Researcher: The target is a bacterial DUF2383 domain-containing protein.

Target sequence: MKTSITYTVGSETLQKILMTSIKAKEAYRHLQEQTENPYIQKWLTTKLKSIDNFILEVQVHLETMGIEPVSISKMQLRIMKLMAELKSIMTRKDDEMVIRECLNIDGVYLSSLSNVKRSAVVTDTLYQLYSKQIEAIRRRPIKQMENHNVLLG

Starting minibinder: SKLTLAEIKAYLADAQEEVAKESGADPDDFDDILDEFADAFHQMLNGGGDFGFFDADDFDADSFSDEHMDTLKDLFKDLLKEA

This is the structural model for those sequences.
């Protein structure tokens, strides 16, 4: 239950992006379990650390507003895991496909961050928070790892 | 040729009723789980939502077989039995 509109400006975008970030984290974690390639593993480890830091920052902002951060239910997590398992059955499990999946998750996550950043209810502080994560994603695309050893696995 | 959300829910409804009969539960008690699972699968097939897993241009979206549908139903049944 909200207590004050003035203190909660942007709280809806924070909750939305928090849930999206939790789901992105789980998608990256699943891909990390599917690959043995050390370059992809390292990229994913760095990505997961970045997302964990962002999740924490969003949670702190919500708590500062007096708002309980959303959490993902065990049911939602289980469904995400089942979808990832099903997708792995449908697709090849080679490094090229893992890289394409990483690019897809990056793209969807960037789109979500861009949408909340453009919201009319975003404060300067939240704008900077969202911009920082967008820059973090754009700075380290997996596609720019041009070492053929990564693709050969 | 892509499965609609309504078609996916129809496939899952049979599994929902089967589990409800086996457990003595009201099948309507599983509707929220069915909706969430069906939405997730539909997003996966279409590459939409927050984390669509398919790029339809890179994969043959029509390669989803009856065998894959059976697997989908089995996973859904397992989810319902856990709930």
């Amino acid at each position: 239950m909200k207590t004050s509109i003035t203190y909660t400006v942007g709280s809806e975008t924070l909750q939305k992006i928090l849930m999206t970030s939790i789901k992105a984290k789980e998608a990256y974690r699943h891909l990390q379990e599917q690959t043995e390639n050390p370059y992809i593993q390292k990229w994913l480890t760095t990505k997961l650390k970045s997302i964990d830091n962002f999740i924490l920052e969003v949670q702190v902002h919500l708590e500062t507003m007096g708002i309980e951060p959303v959490s993902i239910s065990k049911m939602q997590l289980r469904i995400m895991k089942l979808m990832a398992e099903l997708k792995s059955i449908m697709t090849r499990k080679d490094d090229e496909m893992v890289i394409r999946e990483c690019l897809n998750i990056d793209g969807v996550y960037l789109s979500s961050l861009s949408n909340v950043k453009r919201s009319a209810v975003v404060t300067d502080t939240l704008y900077q928070l969202y911009s920082k994560q967008i820059e973090a994603i754009r700075r380290r695309p997996i596609k720019q790892m041009e070492n053929h050893n990564v693709l050969l696995g | 040729s892509k499965l609609t959300l309504a078609e996916i829910k129809a496939y899952l409804a049979d599994a929902q009723e089967e589990v409800a009969k086996e457990s003595g539960a009201d099948p309507d008690d599983f509707d929220d789980i069915l909706d969430e699972f069906a939405d997730a699968f539909h997003q996966m097939l279409n590459g939409g939502g927050d984390f669509g897993f398919f790029d339809a241009d890179d994969f043959d979206a029509d390669s989803f077989s009856d065998e894959h549908m059976d697997t989908l139903k089995d996973l859904f049944k397992d989810l319902l039995k856990e709930a």

Modeller: All structures and binding effects here are computed, not measured.

Researcher: Binder Ile33 touches target Met75, and binder Leu79 touches target Met75, Arg78, Ile79 and Leu82. How is binding affected by phenylalanine in place of both?

Modeller: Very negatively, in the prediction. Phe33 spreads onto target Ile79 and Leu82, Phe79 moves toward target Lys81 and Glu85, and binder Glu82 loses its salt bridge to Arg78. Two rings may crowd this patch.

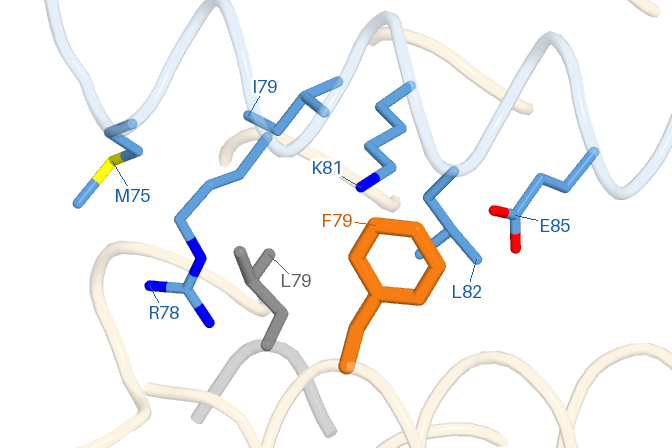
Phenylalanine (orange) in place of Leu79 (gray), with target Arg78, Lys81, Leu82 and Glu85 (blue). These views use one predicted model apiece and draw its polar contacts as dashes; the text goes by what most predictions agree on, which may be fewer bonds.

Researcher: Take glutamate in place of Asp14 and Ser23, both without steady contacts, and phenylalanine in place of Met44, which touches target Met83 and Leu86. Which way does affinity shift?

Modeller: Downward, as modelled. Phe44 trades Leu86 for target Lys87 and Met90. That exchange or the added negative charge could be responsible.

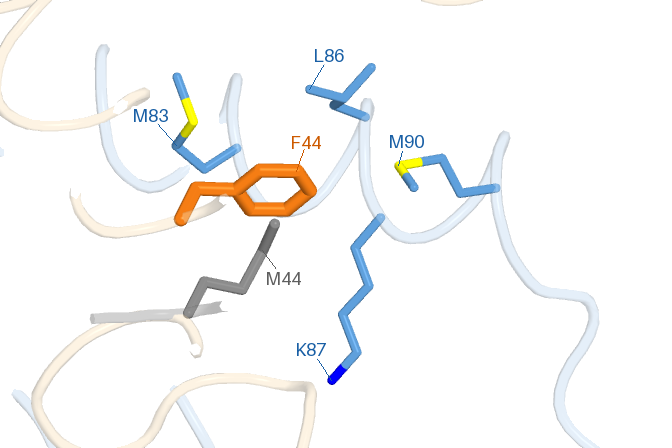
Phenylalanine in place of Met44, with target Met83, Leu86, Lys87 and Met90.

Researcher: Keep or toss lysine in place of Ala13, leucine in place of Glu36 and histidine in place of Phe54? Ala13 lacks steady contacts, Glu36 touches target Ile79, and Phe54 meets target Lys87, Met90 and Thr91.

Modeller: Either; predicted binding is about the same, so the parent stays. Leu36 retains Ile79, while His54 hydrogen-bonds to target Asn104, perhaps offsetting the lost phenylalanine contacts.

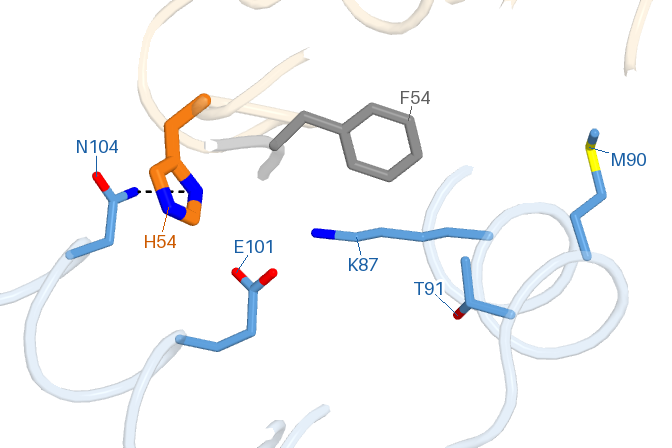
Histidine in place of Phe54, with target Lys87, Met90, Thr91 and Asn104.

Researcher: How is binding affected by alanine in place of Phe54, isoleucine in place of Leu79 and leucine in place of Glu82? Their target partners include Met90, Met75 and Arg78, respectively.

Modeller: Negatively, by prediction. Binder Ile79 preserves its contacts, but Ala54 moves to target Arg100, Glu101 and Asn104, and Leu82 cannot form the Arg78 salt bridge. Losing a ring and a charge pair may both matter.

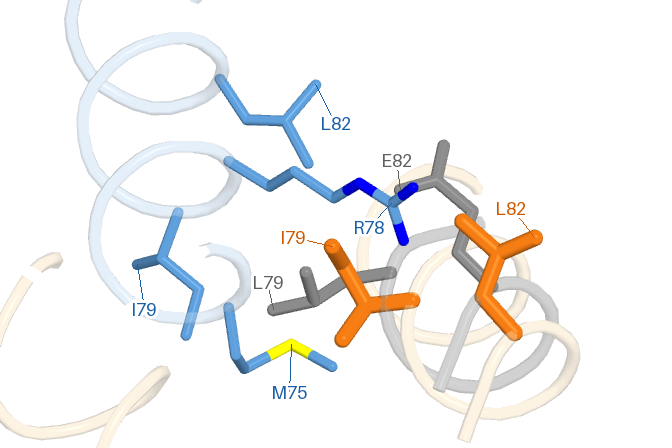
Isoleucine and leucine in place of Leu79 and Glu82, with target Met75, Arg78, Ile79 and Leu82.

Researcher: Predict the shift with valine in place of Ala40, tryptophan in place of Met44 and tyrosine in place of Phe51. Ala40 and Met44 touch target Met83; Phe51 nestles among target Thr20, Lys23, Ala24, Ile105, Val108 and Tyr109.

Modeller: Sharply downward, in computed affinity. No reliable bound arrangement emerges, so contacts cannot explain it. Enlarging all three may overfill the interface.

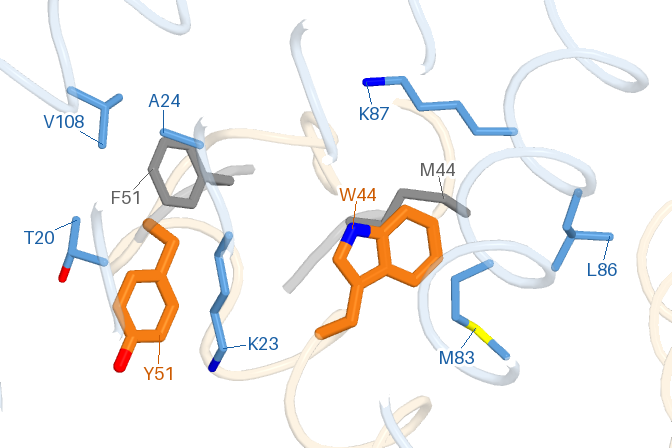
Tyrosine and tryptophan in place of Phe51 and Met44, with target Thr20, Lys23, Met83 and Leu86.

Researcher: Keep or toss leucine in place of Glu36 and histidine in place of Phe54 again, now with proline in place of Asp50, which hydrogen-bonds to target Thr20?

Modeller: Keep; predicted binding improves, and this mutant becomes the parent. Leu36 stays on target Ile79, and His54 makes a backbone hydrogen bond with target Asn104. In the loop, Pro50 lies against target Met83, Ala84 and Lys87, while Phe51 reaches target Glu26, Ala27 and His30. Proline may stiffen a favorable loop shape, though it is not tested alone.

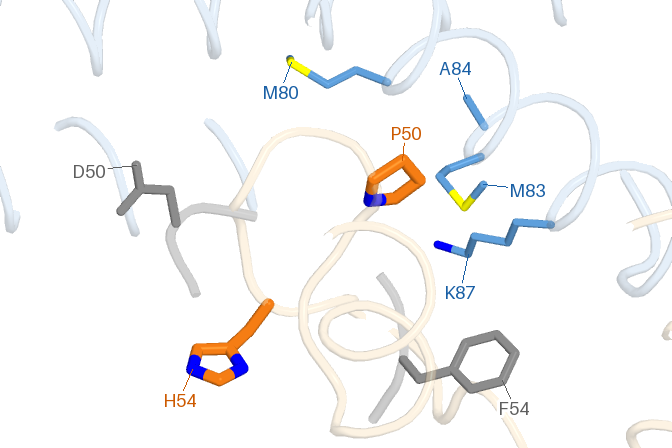
Proline and histidine in place of Asp50 and Phe54, old binder overlaid on the new pose, with target Met83, Ala84 and Lys87.

Researcher: How is binding affected by asparagine in place of that Pro50, aspartate in place of neighboring Phe51 and tyrosine in place of Asp57, which pairs with target Arg100?

Modeller: Negatively, the prediction says. Asn50 has no lasting contact, Tyr57 only grazes the target, and Asp51 pairs with target Lys23. That salt bridge apparently cannot replace the lost packing and Arg100 pairing.

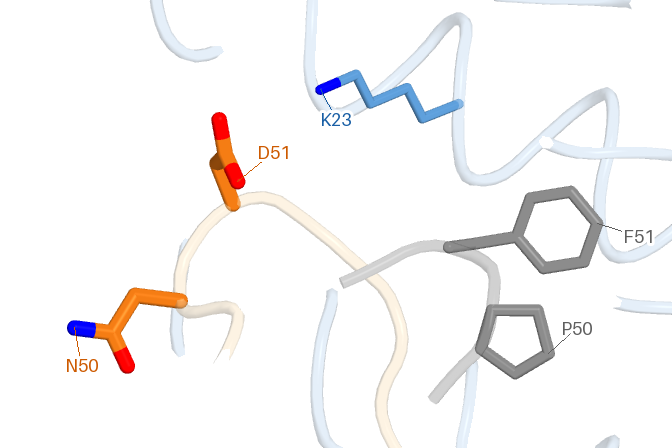
Aspartate and asparagine in place of Phe51 and Pro50, overlaid, with target Lys23.

Researcher: Which way does affinity move with isoleucine in place of Phe51 and tyrosine in place of Leu79? Phe51 sits by target Ala27 and His30, and Leu79 on the target's Met75 patch.

Modeller: Steeply downward, as predicted. The binder shifts: Ile51 meets target Ala84 and Lys87, which Pro50 leaves, and Tyr79 merely brushes Met75. The patch may disfavor a large ring with a polar tip.

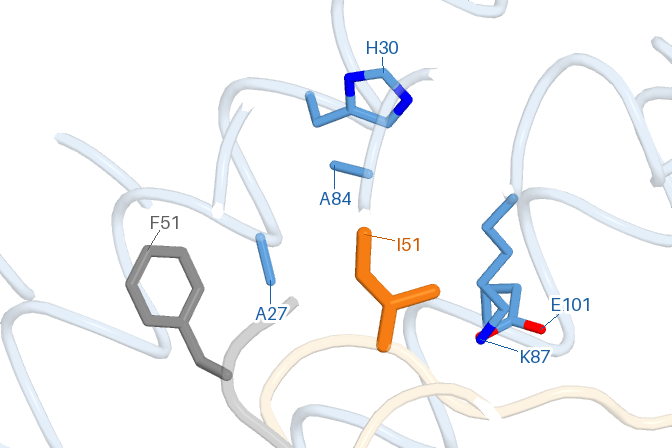
Isoleucine in place of Phe51, overlaid, with target Ala27, His30, Ala84 and Lys87.

Researcher: Keep or toss methionine in place of Leu36, glutamine in place of Phe37 and aspartate in place of Glu82? Leu36 and Phe37 cover target Ile79, Phe37 also touches target Met83, and Glu82 pairs with target Arg78.

Modeller: Toss; modelled binding worsens. The binder shifts, with Met36 adding target Met75 and Gln76, Gln37 touching target Leu82, and Asp82 scarcely reaching Arg78. Glutamine probably covers this greasy surface poorly, and aspartate may be too short.

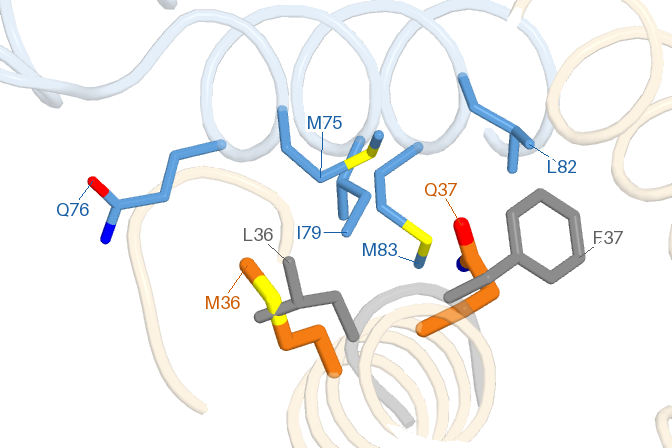
Methionine and glutamine in place of Leu36 and Phe37, with target Met75, Gln76, Ile79, Leu82 and Met83.

Researcher: How is binding affected by isoleucine in place of Phe51 and tyrosine in place of Leu79, plus alanine in place of Glu82, the partner of target Arg78?

Modeller: Very negatively, as computed. The binder docks differently, Ile51 and Ala82 lack steady contacts, and Tyr79 only skims target Met75. Disturbing both loop and helix anchors probably unseats it.

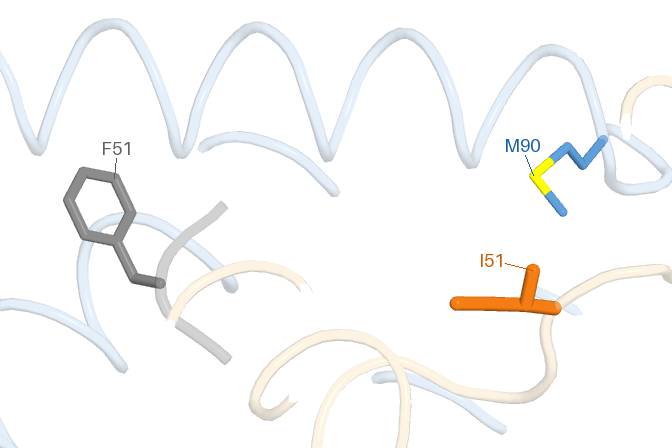
Isoleucine in place of Phe51, overlaid, with target Met90.

Researcher: Predict the direction for glutamine in place of Phe51 and threonine in place of Phe53. Both rings touch target Ala27, and Phe53 also meets target Thr20, Lys23, Ala24 and Val108.

Modeller: Downward; affinity is expected to drop. Neither replacement holds a contact, and binder Pro50 loses its packing. The rings seem to anchor the loop.

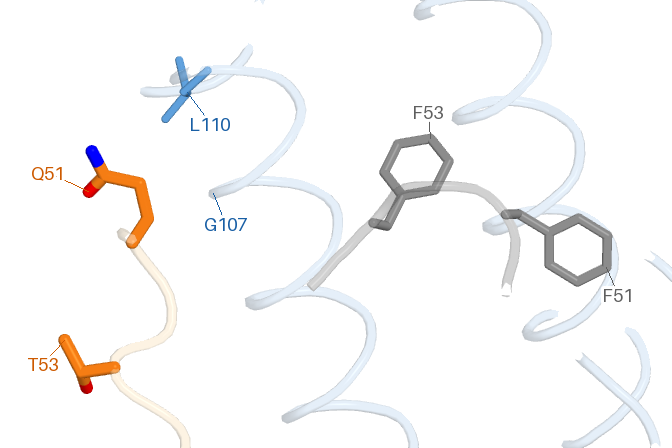
Glutamine and threonine in place of Phe51 and Phe53, overlaid, with target Gly107 and Leu110.

Researcher: Keep or toss aspartate in place of Phe51, by target His30, and alanine in place of Asp57, the partner of target Arg100?

Modeller: Toss; predicted binding weakens. Asp51 again pairs with target Lys23, and Ala57 makes a backbone hydrogen bond with target Glu101, but binder Pro50 loses its packing. The new polar contacts appear insufficient compensation.

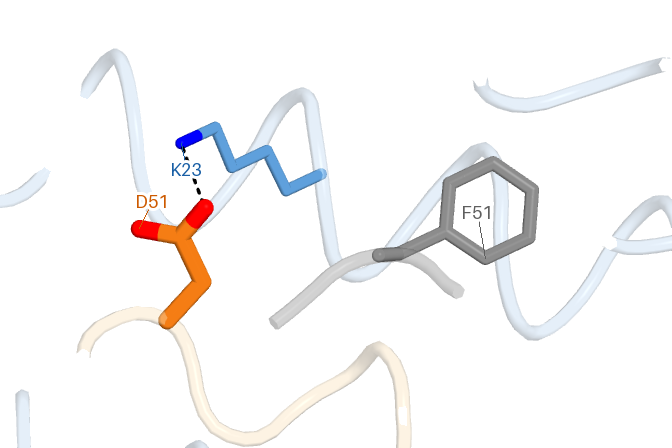
Aspartate in place of Phe51, overlaid, with target Lys23.

Researcher: How is binding affected by valine in place of Ala40 and phenylalanine in place of Met44? Both old residues touch target Met83, and Met44 also touches target Leu86.

Modeller: Positively, in the prediction, making this the parent. Val40 covers target Ile79, Met80 and Met83, Phe44 rests on target Lys87, and binder Leu36 gains target Met75 and Gln76. Valine plausibly fills space that alanine leaves empty. Each mutation also occurs in an earlier, poorer mutant, so context seems important.

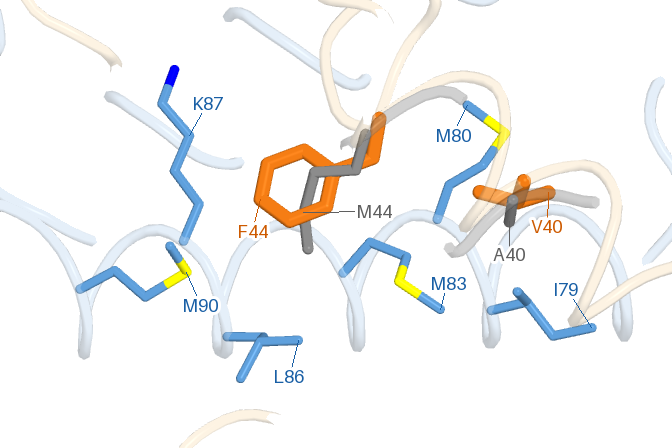
Phenylalanine and valine in place of Met44 and Ala40, with target Ile79, Met80, Met83 and Lys87.

Researcher: Which way does affinity go with isoleucine in place of Phe59, which touches target Met90, and phenylalanine in place of Leu75, which grazes target Leu82 and Leu86?

Modeller: Downward, as modelled. Ile59 adds target Thr91, and Phe75 engages target Leu82, Glu85 and Leu86, but binder Val40 and Pro50 lose target Met83. Local gains may come at the expense of central packing.

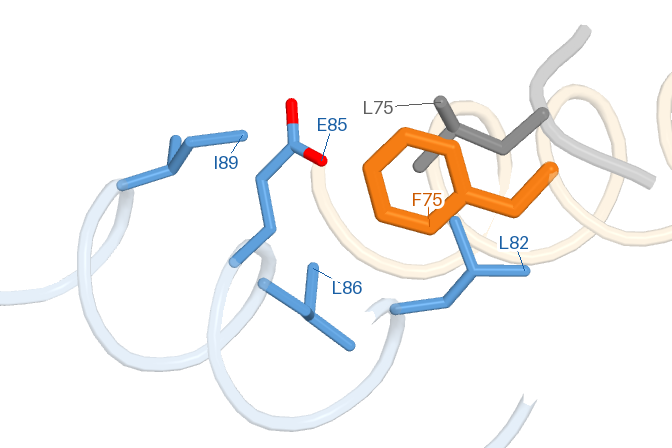
Phenylalanine in place of Leu75, with target Leu82, Glu85, Leu86 and Ile89.

Researcher: Keep or toss glutamine in place of Phe44, leucine in place of Ala56 and tyrosine in place of Phe64? Phe44 touches target Lys87, Ala56 brushes target Glu101 and Asn104, and Phe64 covers target Leu86 and Met90.

Modeller: Toss; predicted binding is far weaker. The binder shifts, Gln44 moves to target Met83, Leu56 finds no steady partner, and Tyr64 retains only Met90. Added polarity may suit this hydrophobic face badly.

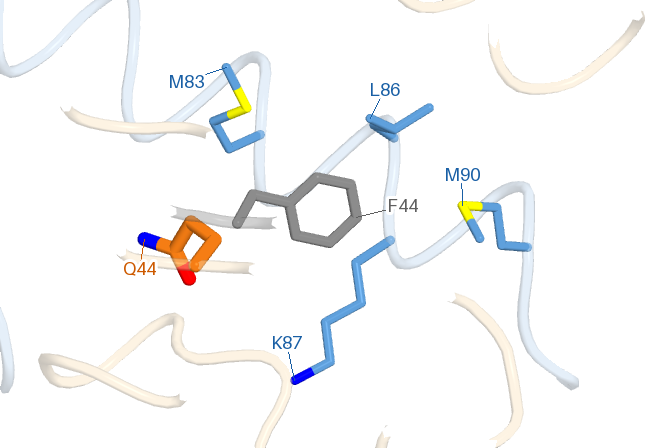
Glutamine in place of Phe44, with target Met83, Leu86, Lys87 and Met90.

Researcher: How is binding affected by leucine in place of Ile33, on target Met75, and phenylalanine in place of Leu75, near target Leu82 and Leu86?

Modeller: Negatively, by prediction. Leu33 keeps Met75, and Phe75 meets target Leu82 and Glu85. Binder Val40 again loses target Met83, suggesting, without proving, that the ring disturbs nearby packing.

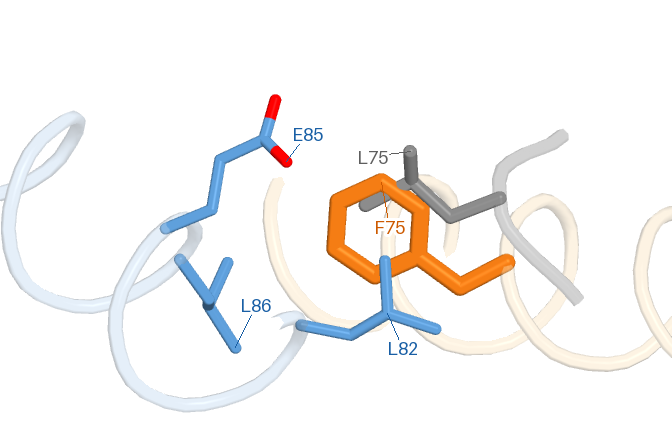
Phenylalanine in place of Leu75, with target Leu82, Glu85 and Leu86.

Researcher: Which design comes out best?

Modeller: The one carrying Leu36, Val40, Phe44, Pro50 and His54, with a confidently modelled interface and better predicted binding than the start: SKLTLAEIKAYLADAQEEVAKESGADPDDFDDILDLFADVFHQFLNGGGPFGFHDADDFDADSFSDEHMDTLKDLFKDLLKEA

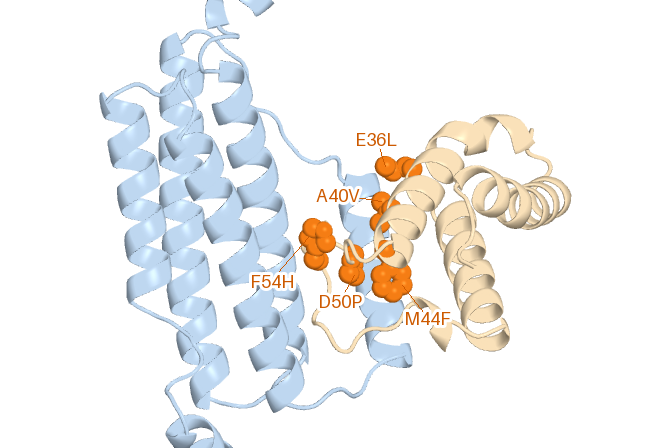
The final complex, with the target pale blue, the binder pale orange and mutated side chains as orange spheres.

Researcher: What does this target want from a binder?

Modeller: The predictions favor hydrophobic coverage of the target helix from Met75 to Met90, using aliphatic side chains at binder positions 33, 36, 40 and 79 and phenylalanines at 37, 41, 44 and 64. In the binder loop, they favor Pro50, with Phe51 against target Ala27 and His30 and Phe53 against target Ala24 and Val108. Binder Asp55, Asp58 and Glu82 supply acidic partners for target Lys87, Arg100 and Arg78.

They disfavor mutants with rings at binder positions 75 or 79, polar replacements at 37, 44, 51 or 53, or loss of Glu82. Because the mutations come in groups, each single-position preference remains an inference.